The target is a leucine-rich repeat domain-containing protein from Halodesulfovibrio: MQYDKTIRFGVDNFIMLDRIVQYDDKTLTAEKKFINAPAYLALEAMAQTGGLHFRKCMNFSRHAFLLSIQQSPLLRAAAFSGCATTTVVQTALTDSTAAYDISFTCEEIALEGSFLFGSTEFGAQFSKDSLTTHYRELFQWLQNA

The starting design is a 63-residue minibinder: MYKFRARVLVIKASGEKIERTYTFETDDDEARDGSAALLYVLKQLIKEFFGEDEDLLYKVEPL

At the site, binder strand 2 pairs with the target strand running from K5 to F9, and binder strand 3 pairs with target L67 and I69. Between them, the binder's helix lies against target F9, Y40, E44 and L66, while the preceding loop reaches target R55 and Y135. All structures and binding changes here are computed from predicted interfaces, and none is measured. Each substitution is made in the binder and compared with the parent sequence, the best design so far.

The first design, F24S, replaces a strand 2 phenylalanine that rests on target I7 and F9. Its predicted affinity, set against the parent sequence, comes out behind. The variant cannot be placed reliably on the target, probably because a small polar serine leaves this hydrophobic patch uncovered.

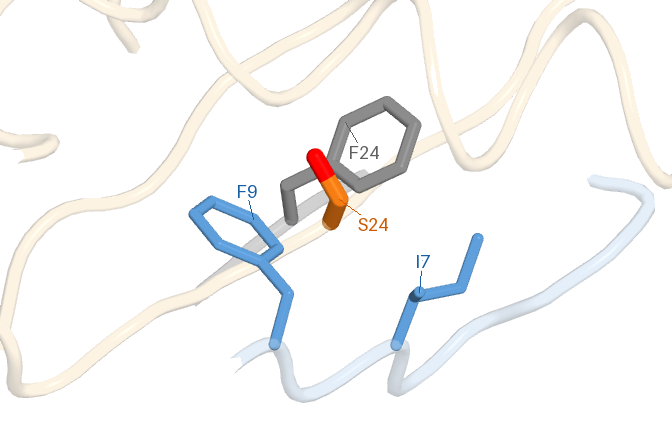
F24S beside target I7 and F9, with the old side chain in gray, the new one in orange and target residues in blue. Each close-up shows one of several predicted models, with close polar atoms joined by dashes; the text goes by what most predictions agree on, which may be fewer bonds.

K43L changes a helix lysine that lies against target Y40. Against the parent sequence, this variant loses on predicted affinity. No dependable binding geometry emerges, so contacts cannot explain the loss, though a flexible chain with a charged tip may suit the tyrosine better than a branched one.

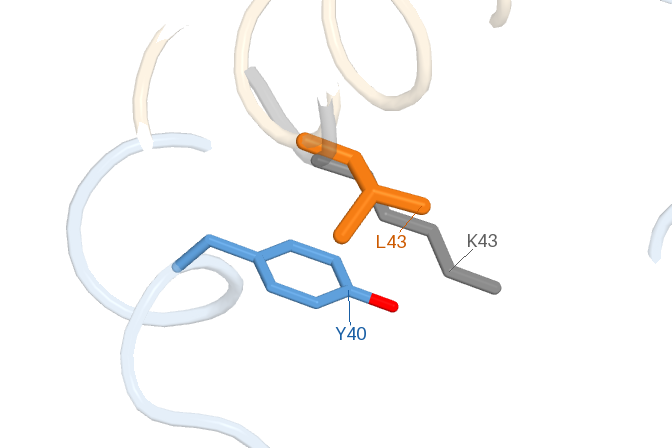
K43L beside target Y40.

D33I alters a loop aspartate that forms a salt bridge with target R55, hydrogen bonds to target Y135 and touches target H63, F126 and L131. The result is predicted to be a looser binder than the parent sequence. Its placement is uncertain, but isoleucine can supply neither polar interaction, which is the likely cost.

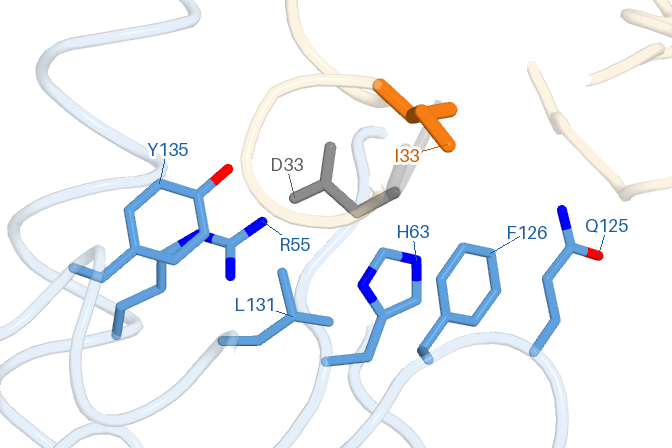
D33I, laid onto the parent's pose, among target R55, H63, F126, L131 and Y135.

A36M lengthens a helix alanine that sits against target F9 and F14. Once it is introduced, the modelled interaction weakens. The complex has no well-defined arrangement, and a plausible reason is that methionine needs more room than these rings leave.

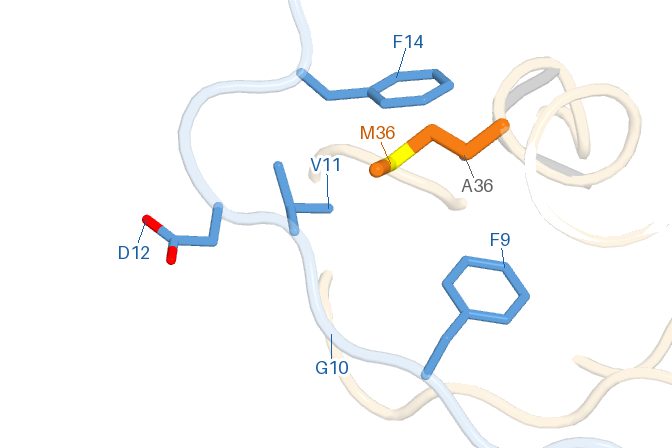
A36M near target F9, V11 and F14.

E25L replaces a strand 2 glutamate that touches target T6, forms a salt bridge with target R8 and pairs through its backbone with target I7 and F9. The computed binding verdict is neutral, and E25 stays. Leucine keeps the backbone pairing and lies against target T6 and R8, so nonpolar contact may compensate for the lost charge pair.

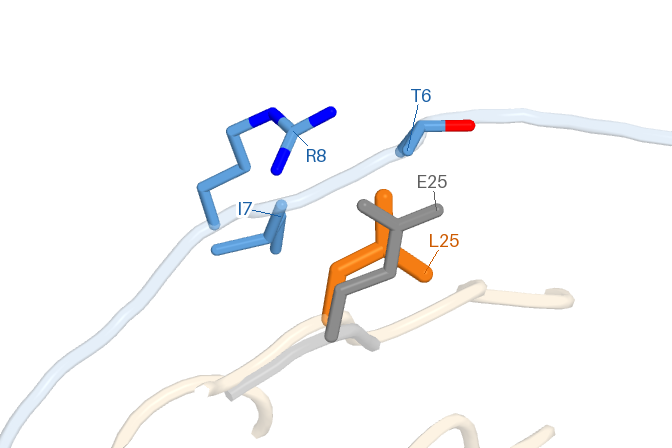
E25L beside target T6, I7 and R8.

Y58W enlarges a strand 3 tyrosine that rests on target L66 and shares backbone hydrogen bonding with target L67. Predicted binding gets worse. The variant has no trustworthy docked structure, perhaps because the bulkier indole cannot fit while the strands remain paired.

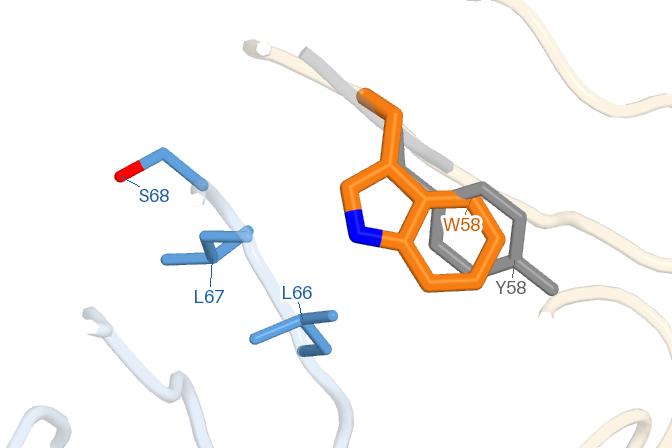
Y58W beside target L66, L67 and S68.

T23L changes a strand 2 threonine that touches target T6 and pairs with the backbone of target K5 and I7. Its predicted affinity comes out ahead, and T23L joins the parent sequence. Leucine keeps those contacts and also reaches target Y3. Nearby, binder R20 meets target D4, while binder T21 touches target Y3 and bonds to the backbone of target D4. The longer hydrophobic side chain appears to secure the target's N-terminal segment and extend the strand pairing.

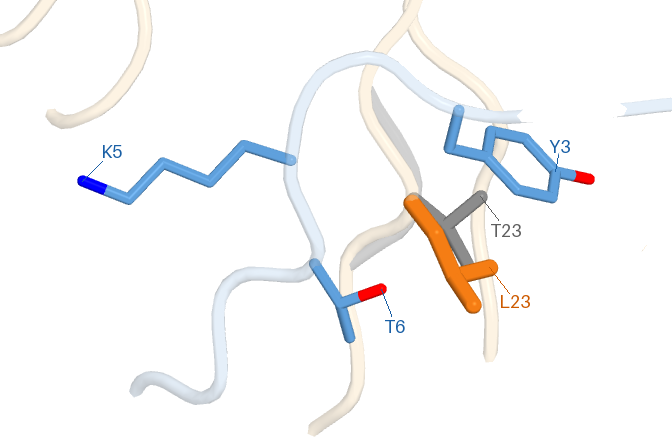
T23L beside target Y3, K5 and T6.

I46A trims a helix isoleucine that, in this parent, contacts target Y40 and L74. The variant wins on predicted affinity and is carried forward. Alanine retains only the contact with target Y40, and binder E25 no longer touches target T6. These losses do not explain the gain, although relief of crowding beside the target's L74 loop is possible.

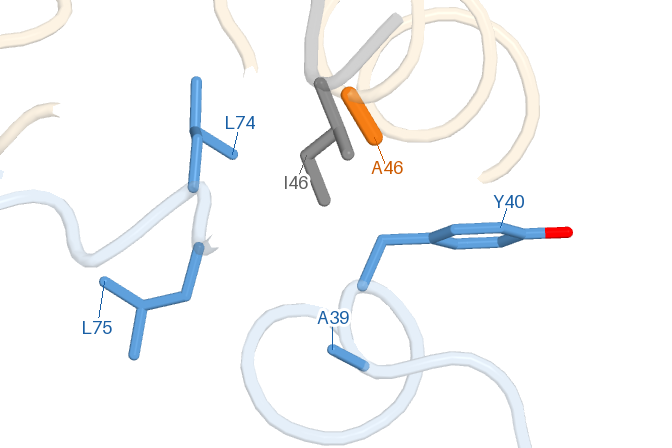
I46A among target A39, Y40, L74 and L75.

L45V, made on T23L+I46A, shortens a helix leucine that only grazes target L74. This design is expected to bind about as tightly as the parent sequence, which is kept. Valine makes no persistent contact with the target, suggesting that the original touch contributes little.

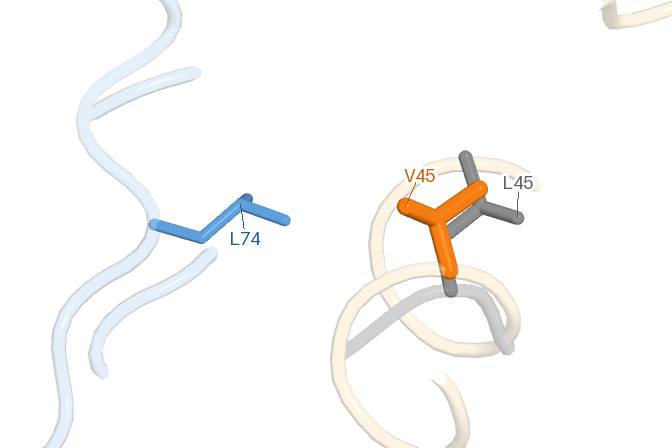
L45V near target L74.

Q44N shortens a helix glutamine that hydrogen bonds to target K5 and lies against target K5 and I7. With it in place, the modelled interaction persists essentially unaltered, and Q44 stays. Asparagine keeps the hydrogen bond but gives up the packing, and binder L56 loses side-chain contact with target I69. The shorter amide seems sufficient here.

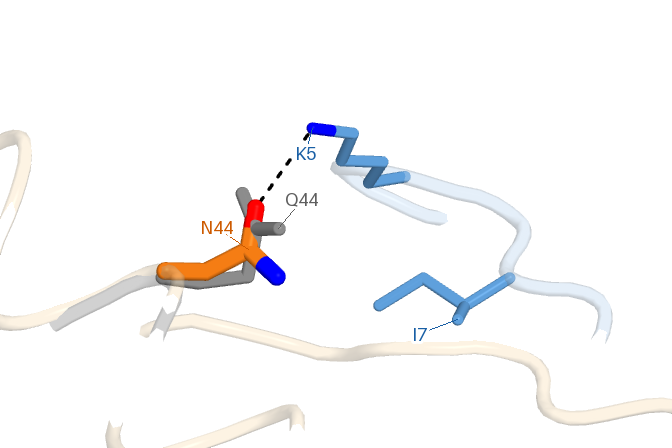
Q44N beside target K5 and I7.

G51D adds an acidic side chain to a loop glycine that brushes target L74, L75 and R76. The predicted verdict on binding is neutral, so glycine remains. Aspartate only skims target R76 and forms no salt bridge, which may be why the added charge brings no benefit.

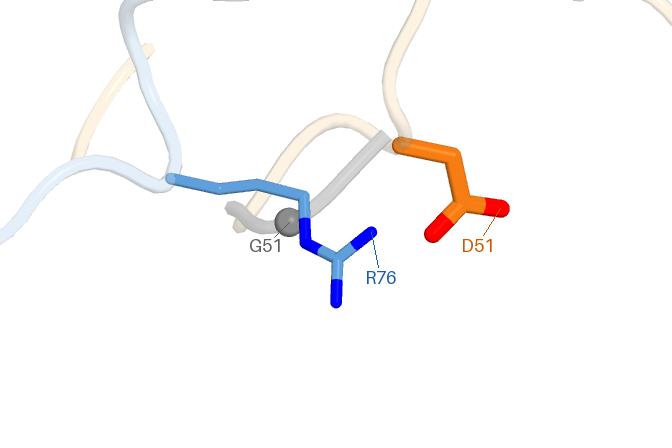
G51D near target R76, with the parent laid onto the variant's pose.

E54V replaces a strand 3 glutamate that pairs with the backbone of target S72 and touches target L74. Computed binding gets better, and the parent sequence becomes T23L+I46A+E54V. Valine loses the backbone bond but stays against target L74, while binder E30, F50 and D53 gain contacts with target V11, A77 and P73, respectively. A compact nonpolar side chain probably suits this leucine-bearing loop and lets neighboring residues settle against it.

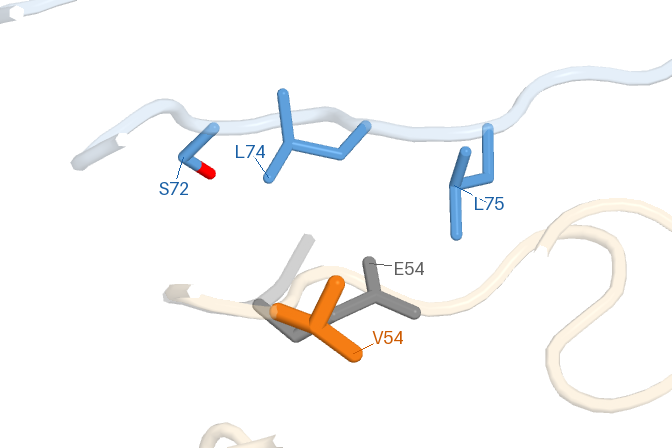
E54V beside target S72, L74 and L75.

T21Y puts a ring on strand 2, where threonine touches target Y3 and hydrogen bonds through its backbone to target D4. Predicted affinity comes out even, and T21 is retained. Tyrosine keeps these contacts and adds target M1. Elsewhere, binder F49 gains target L74, but the salt bridge from binder D27 to target R8 is among the losses, so the changes may cancel.

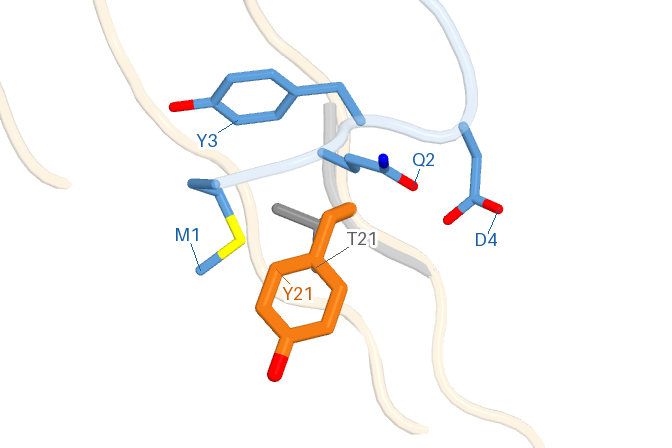
T21Y beside target M1, Q2, Y3 and D4.

T26W replaces a strand 2 threonine that both touches target F9 and hydrogen bonds to its backbone. Against the parent sequence, the variant loses on modelled affinity. Tryptophan still meets target F9 but lacks the hydrogen bond, and binder R5, R20 and T21 lose packing around target Y3 and D4. The small hydroxyl-bearing side chain probably helps align the strand.

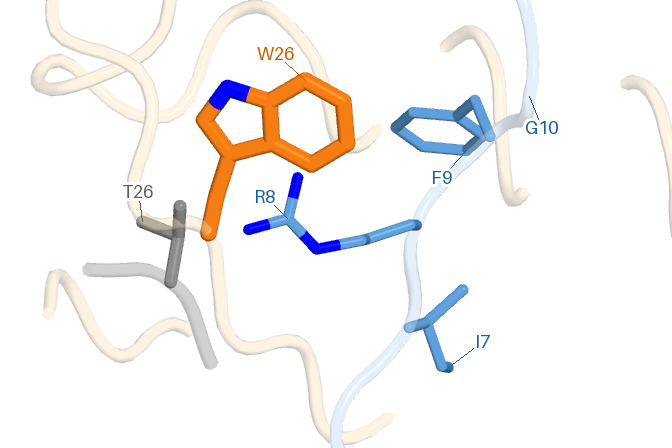
T26W beside target I7, R8, F9 and G10.

R5E reverses the charge of a strand 1 arginine lying against target M1 and Y3. The resulting binder is predicted to be about as tight as the parent sequence and is not adopted. Glutamate leaves target M1 but touches and hydrogen bonds to target Y3, suggesting that the sign of the charge matters little here.

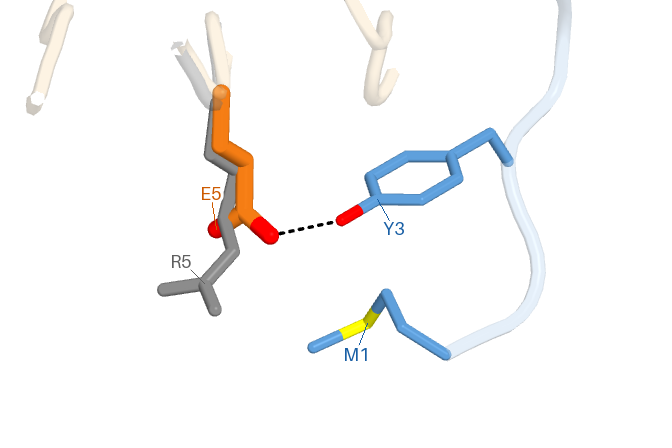
R5E beside target M1 and Y3.

L38A cuts back a helix leucine that rests on target L66. Once it is introduced, the predicted interaction weakens greatly. Alanine makes only a glancing contact with target E44. The salt bridge from binder D33 to target R55 also disappears, as do the backbone hydrogen bond from binder L39 to target E44 and the contact of binder L42 with target Y40. Leucine thus appears to seat both the helix and the loop before it.

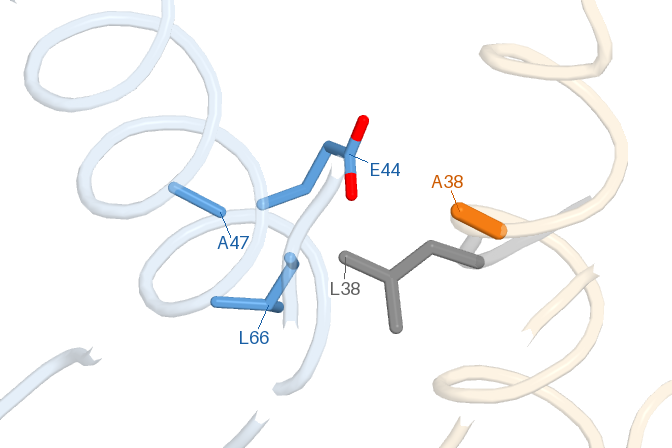
L38A among target E44, A47 and L66.

L23I moves the branch point of the strand 2 leucine that touches target Y3 and T6 and pairs with target K5 and I7. Predicted binding stays about where it was, and L23 is kept. Isoleucine makes the same contacts, with some gains and losses elsewhere, so hydrophobic bulk seems to matter more than exact shape.

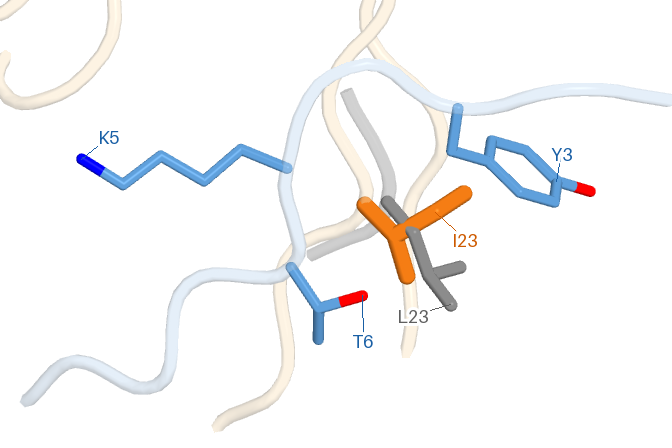
L23I beside target Y3, K5 and T6.

The best design overall is T23L+I46A+E54V, which has a confidently modelled interface and ranks far above the start in predicted binding: MYKFRARVLVIKASGEKIERTYLFETDDDEARDGSAALLYVLKQLAKEFFGEDVDLLYKVEPL

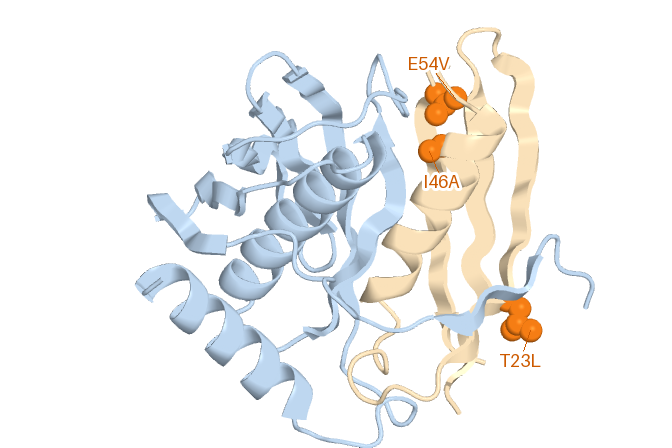
The final complex, with the target in pale blue, the binder in pale orange and the side chains of T23L+I46A+E54V as orange spheres.

For this target, the predictions favor a binder that pairs a strand with each of two target segments, D4 to F9 and L67 to I69, and seats a helix between them. On the binder, they favor leucine at 38 against target L66 above all, along with phenylalanine at 24 over target I7 and F9, tyrosine at 58 and lysine at 43. Polar groups belong where they have specific partners: aspartate at 33 for target R55 and Y135, and threonine at 26 for the backbone of target F9. Toward the edges, the preferred residues are leucine or isoleucine at 23, alanine at 46 and valine at 54.

Binder positions 5, 21, 25, 44, 45 and 51 each tolerate the one alternative tried. The predictions argue against shrinking the hydrophobic residues at 24 and 38, introducing bulk at 26, 36 or 58, and replacing the charged residues at 33 and 43 with aliphatic ones.